Researcher: The starting design is a 63-residue minibinder: SEEAERAARKVARALRKRLAELVADPGGDPEEAKRIRVTLLLIDMAFGFDDSIKELYERYPNQ

Its target is a KfrA N-terminal DNA-binding domain-containing protein from Burkholderiaceae: MSAANTDTLARMRSALDQHTGGSLPAAELVKSWREAASALTLPPVFGQAMEELLRRLEMSAVFAQDSCSFSSTAVTDQLKRWLDKAATV

The predicted pose of the binder on its target:
């Protein structure tokens, strides 16, 4: 595990925890993760997968306003797994 | 579901085989290889598979 990534991944995990706890809106989580990603040194596949997951999170937040019950827990669980996998690199 | 998990594992195996063919072929499409790597990682994250994700970046570091 790269020591250079450890602090950045910890900040990303904290932002995700705040979002799942209801204190950070999805838009702020996405912004935080995109900004943090520029500091990470990871294989390109990680950034590409992260962007797809963030896009899904953005879409689920929009549709929740239309009385359509979208569960973002599947996406946030996948973001947690992304962090776990990134930490092993 | 168990059926969905089984289907996802079959898809992942097929994608790994296709990825290996693309990387071994000098004329292989690099954009298809990128899409396959991302798809494999996303499948792993969706289903919690603990398969060989290291192959995606250790074996093919330039892609």
């Amino acid at each position: 595990m790269s020591a250079a990534n450890t602090d950045t991944l910890a900040r990303m995990r904290s932002a995700l925890d705040q979002h799942t706890g209801g204190s950070l809106p999805a838009a702020e989580l996405v912004k935080s993760w995109r900004e943090a990603a520029s500091a990470l040194t990871l294989p390109p596949v990680f950034g590409q997968a992260m962007e797809e997951l963030l896009r899904r999170l953005e879409m689920s937040a929009v549709f929740a306003q239309d009385s359509c019950s979208f569960s973002s827990t599947a996406v946030t669980d996948q973001l947690k797994r992304w962090l776990d996998k990134a930490a092993t690199v | 579901s168990e059926e969905a998990e089984r289907a996802a594992r079959k898809v992942a195996r097929a994608l790994r085989k296709r990825l290996a063919e693309l990387v071994a072929d000098p004329g292989g499409d690099p954009e298809e290889a990128k899409r396959i790597r991302v798809t494999l990682l996303l499948i792993d994250m969706a289903f919690g598979f603990d398969d060989s994700i290291k192959e995606l970046y250790e074996r093919y570091p330039n892609q």

How does the binder sit?

Modeller: All structures and binding outcomes here are computed predictions, not measurements. Along the binder's second helix, R37, V38, L41, L42 and M45 cover a helical target surface that includes V45, F46, Q48, A49, L53 and W82. From its third helix, I53 meets target K85, and Y57 meets target P43, F46 and V89. Binder D44 and D50 form salt bridges with K85.

Researcher: Binder M45 touches target L53, Q78, R81 and W82, with a backbone hydrogen bond to R81. Is M45T harmful or helpful to the complex?

Modeller: Helpful, by prediction, so this becomes the incumbent, the design that further changes build on. Threonine gives up L53, keeps the rest and adds a hydrogen bond to Q78. A compact polar side chain may suit this partly polar patch.

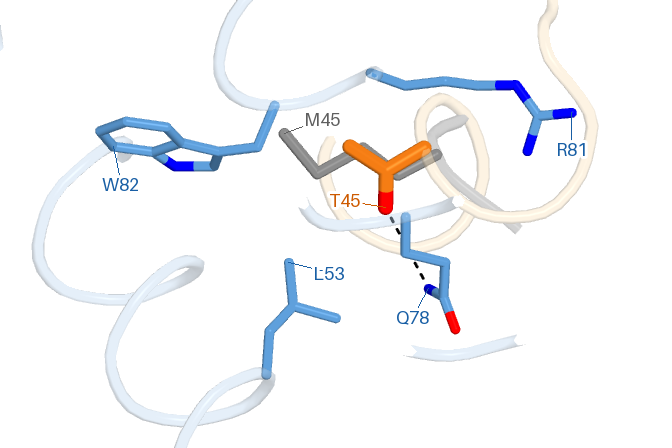
M45T, with the old side chain gray, the new one orange, and target L53, Q78, R81 and W82 blue. Here and below, any dashes link polar atoms that lie close in one sampled model; the text goes by what most predictions agree on, which may be fewer bonds.

Researcher: Binder L42 lies against target A49, E52 and L53. What is the impact of L42I on binding strength?

Modeller: Predicted strength decreases sharply. Isoleucine keeps A49 and E52 but misses L53, perhaps because it branches closer to the backbone.

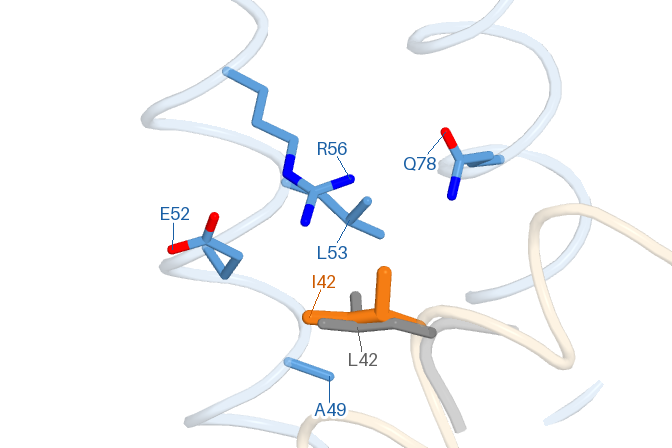
L42I beside target A49, E52, L53, R56 and Q78.

Researcher: True or false: L42E, replacing that same leucine, would cost some binding.

Modeller: True, much of the predicted binding is lost. No reliable pose emerges, plausibly because glutamate brings a charge to a greasy patch beside acidic target E52.

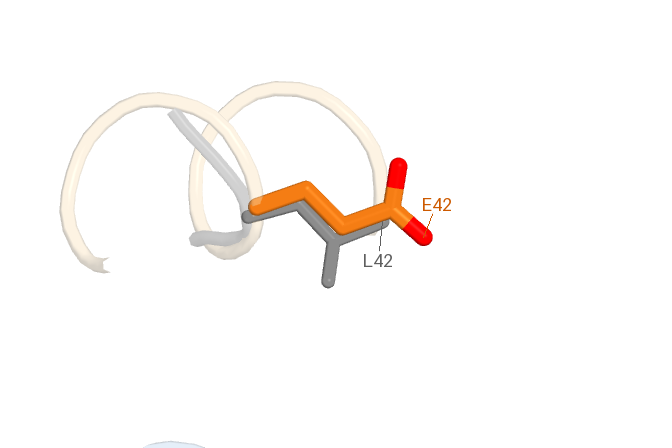
L42E, with the old binder overlaid on the new pose.

Researcher: Binder T45 contacts target Q78, R81 and W82. Does T45R harm or help?

Modeller: It harms the modelled complex greatly and leaves the binder's placement uncertain. Arginine may be too long here, and target R81 could repel it.

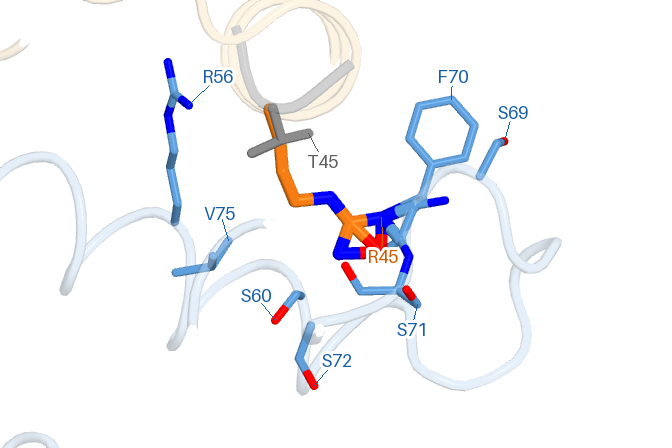
T45R, with the old binder overlaid on the new pose and target residues including R56, S60 and F70.

Researcher: Binder F49, in a loop, has a backbone hydrogen bond to target K85. How does F49D affect binding strength?

Modeller: It decreases in the prediction, so F49 stays. Aspartate forms a salt bridge with K85, but binder I53 loses K85 and binder Y57 loses target P43. The charge pair apparently fails to repay the looser seating of the third helix.

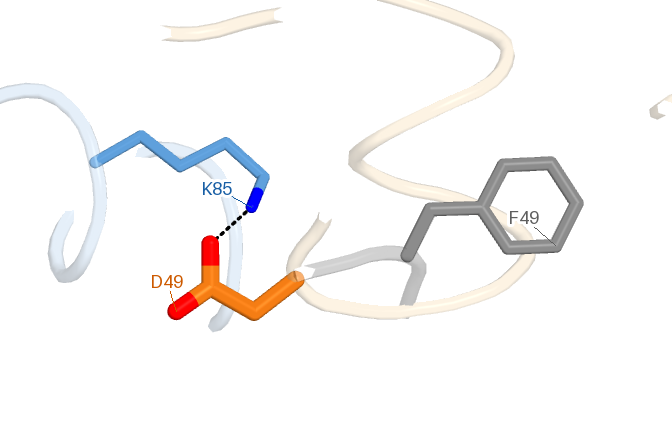
F49D beside target K85.

Researcher: In the incumbent, D44 on the second helix rests against target K85. True or false: D44Y would cost binding.

Modeller: False; it gains predicted binding and is carried forward. Tyrosine makes no lasting target contact. Binder D50 regains its salt bridge with K85, while T45 loses packing against target Q78 and R81 and its backbone bond to R81. These shifts don't clearly explain the gain.

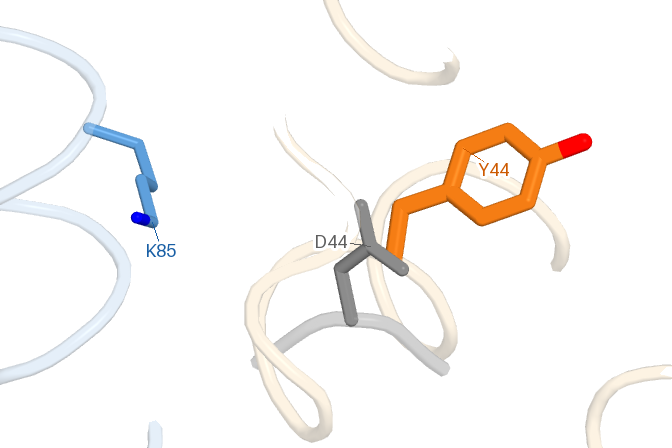
D44Y beside target K85.

Researcher: Binder L42 now touches target A49 and L53. Is L42T harmful or helpful?

Modeller: Very harmful, as modelled, with no dependable docking. Threonine is probably too short and polar to stand in for leucine.

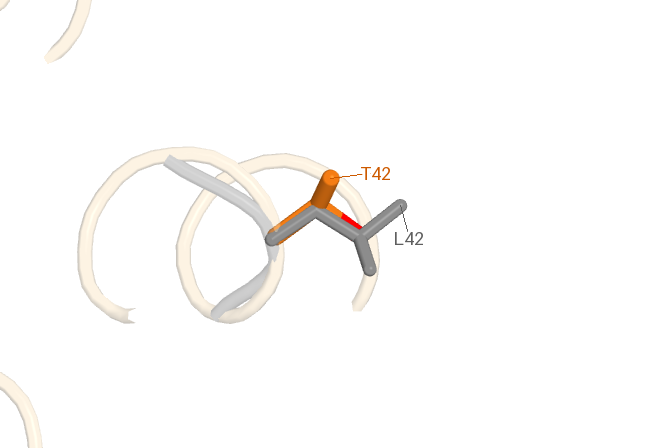
L42T, with the old binder superimposed on the new pose.

Researcher: Binder I53 sits against target F46 and K85. What does I53E do to binding strength?

Modeller: Computed strength falls steeply, and the pose is unresolved. Glutamate could in principle pair with K85, but putting a charge against the F46 ring likely costs more.

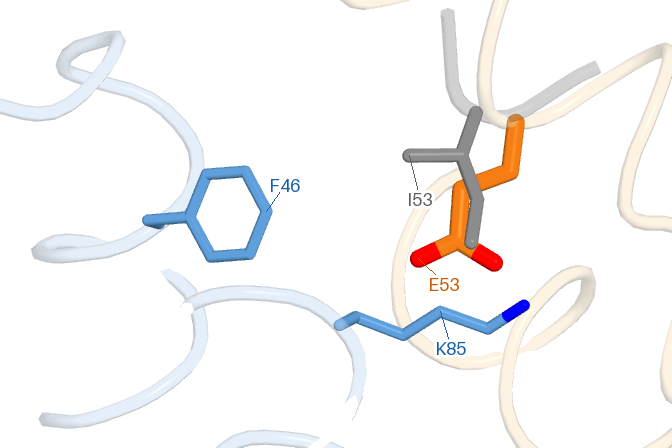
I53E beside target F46 and K85.

Researcher: The next step replaces that same isoleucine with an aromatic residue. True or false: I53F would cost binding.

Modeller: True, the predicted loss is large, and no trustworthy arrangement appears. Hydrophobicity alone seems insufficient, and the ring may be too bulky for the space.

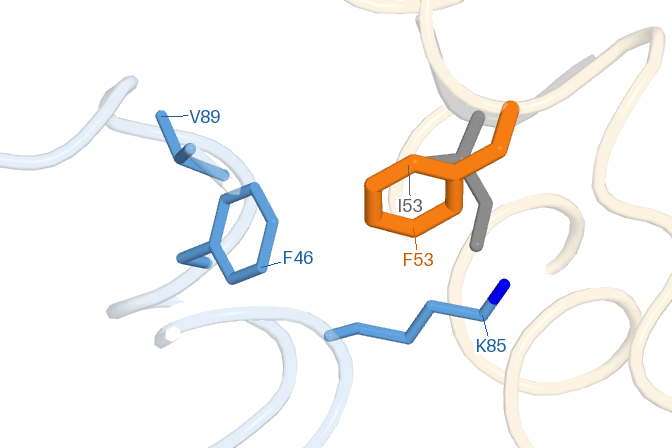
I53F beside target F46, K85 and V89.

Researcher: Where binder L42 meets target A49 and L53, would L42F help or harm?

Modeller: It is predicted to harm binding badly, and the binder finds no convincing position. A rigid ring probably crowds a spot that leucine fits.

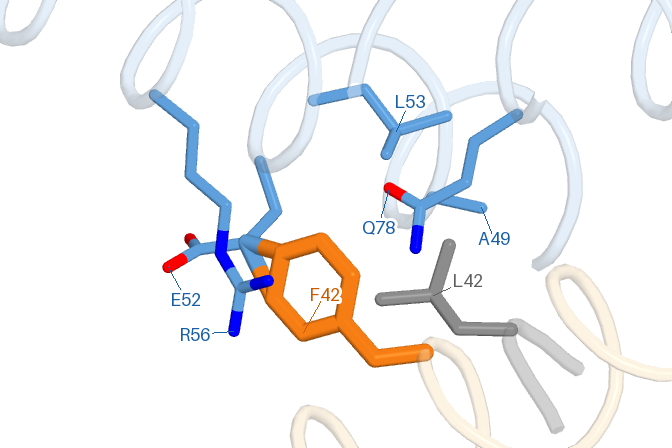
L42F beside target A49, E52, L53, R56 and Q78.

Researcher: Binder V38 touches target Q48 and A49. What is the impact of V38H?

Modeller: Expected binding strength drops a long way. The pose is too uncertain to read, but a larger, more polar histidine may stop the helices from approaching closely.

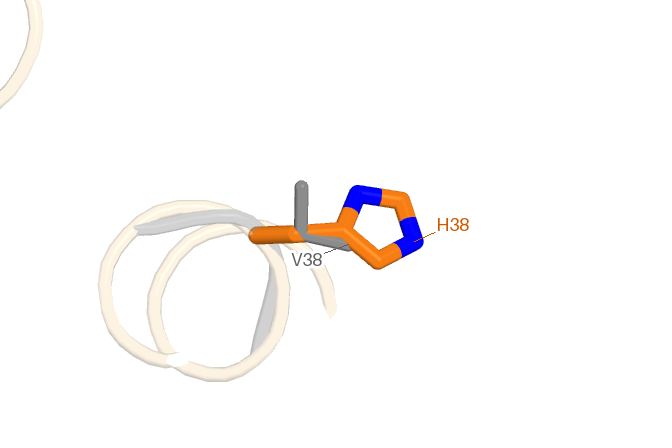
V38H, with the old binder overlaid on the new pose.

Researcher: Binder G48, in the loop, only grazes target K85. True or false: G48D would cost binding.

Modeller: False; predicted binding improves, and the change joins the incumbent. Aspartate forms salt bridges with target R81 and K85, and binder T45 settles against R81 again. This position seems well placed to offer an acid to both basic side chains.

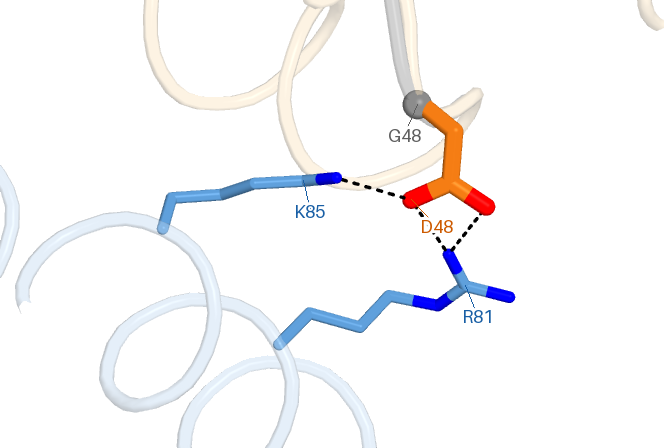
G48D beside target R81 and K85.

Researcher: Binder K34, on the second helix, leans on target Q48. Is K34Y harmful or helpful?

Modeller: Strongly harmful, by prediction. Tyrosine touches target P44, V45 and Q48, while binder R37 and V38 gain target V45, and T45 gains target Q78. However, V38 leaves target A49, T45 leaves target K85, and D48 loses its bridge to target R81. The ring may shift the binder away from more valuable contacts.

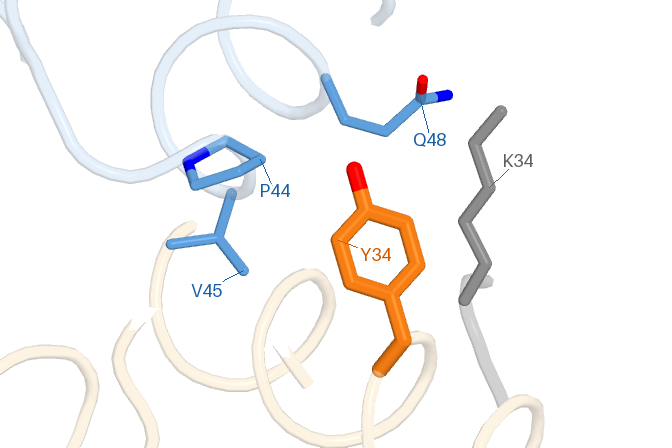
K34Y beside target P44, V45 and Q48.

Researcher: Binder T45 now lies against target R81 and K85. How does T45W affect binding strength?

Modeller: Modelled strength decreases greatly, with no well-defined pose. Tryptophan presumably overfills the site, consistent with threonine outdoing the longer methionine and arginine.

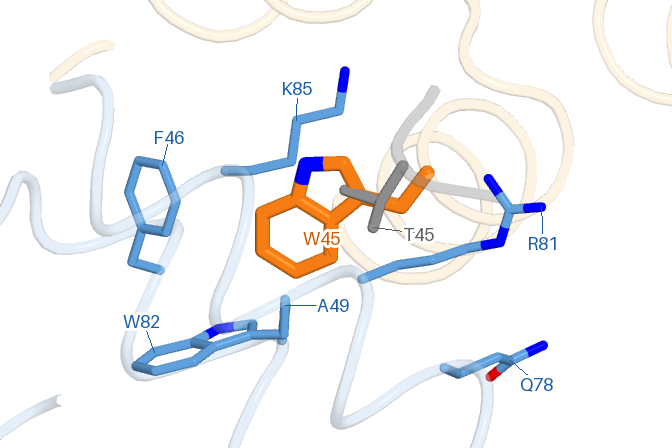
T45W among target F46, A49, Q78, R81, W82 and K85.

Researcher: Binder L41 nestles against target V45, F46 and A49. True or false: L41D would cost binding.

Modeller: True, a great deal in the prediction, and the docking becomes unreliable. Aspartate would likely have to shed water against a nonpolar patch that offers its charge no partner.

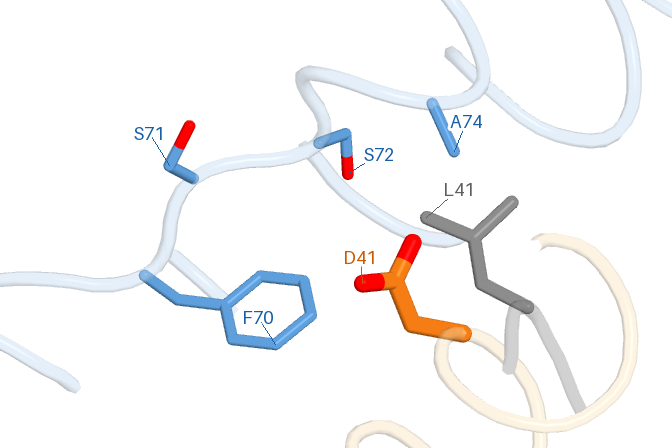
L41D, with the old binder overlaid on the new pose and target F70, S71, S72 and A74.

Researcher: Binder I53 still contacts target F46 and K85. Does I53V harm or help?

Modeller: It harms predicted binding severely. Valine keeps both partners, and binder L42 and T45 gain hydrogen bonds to target Q78. Yet T45 leaves K85, and D48 loses its salt bridges to target R81 and K85. The shorter side chain may reseat the binder at the loop's expense.

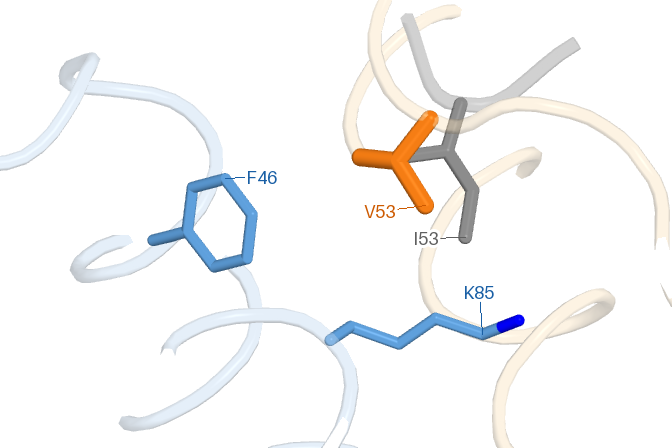
I53V beside target F46 and K85.

Researcher: Which design comes out best overall?

Modeller: M45T/D44Y/G48D, which is predicted to bind far better than the start and has a confidently modelled interface. Its sequence is: SEEAERAARKVARALRKRLAELVADPGGDPEEAKRIRVTLLLIYTAFDFDDSIKELYERYPNQ

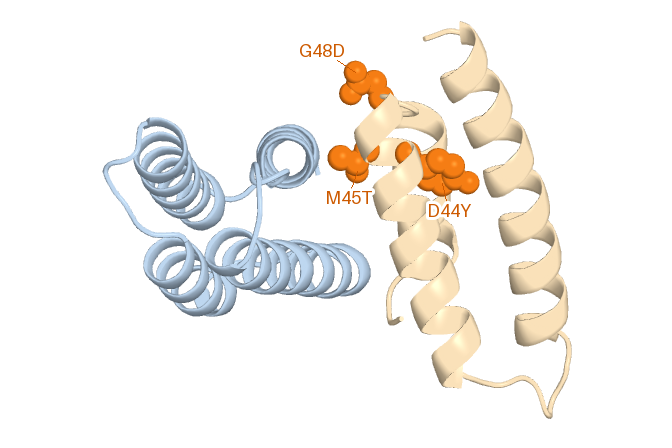
The final complex, with the target pale blue, the binder pale orange and the M45T/D44Y/G48D side chains as orange spheres.

Researcher: What does this target want from a binder?

Modeller: The predictions favor a closely fitted hydrophobic center. Binder V38, L41 and L42 cover the target helix around F46, A49 and L53, while binder I53 and Y57 also close around F46. Shape appears to matter as well as greasiness, since even conservative replacements for L42 and I53 fare much worse.

Beside that center, they favor compact threonine at binder position 45 and acids at 48 and 50, facing the basic patch of target R81 and K85. Tyrosine is preferred to aspartate at binder position 44, for unclear reasons.

They argue against acids at binder positions 41, 42, 49 and 53, bulky residues at 45, histidine at 38 and tyrosine at 34. An added contact or salt bridge seems worth little if it unseats the packing and charge pairs already in place.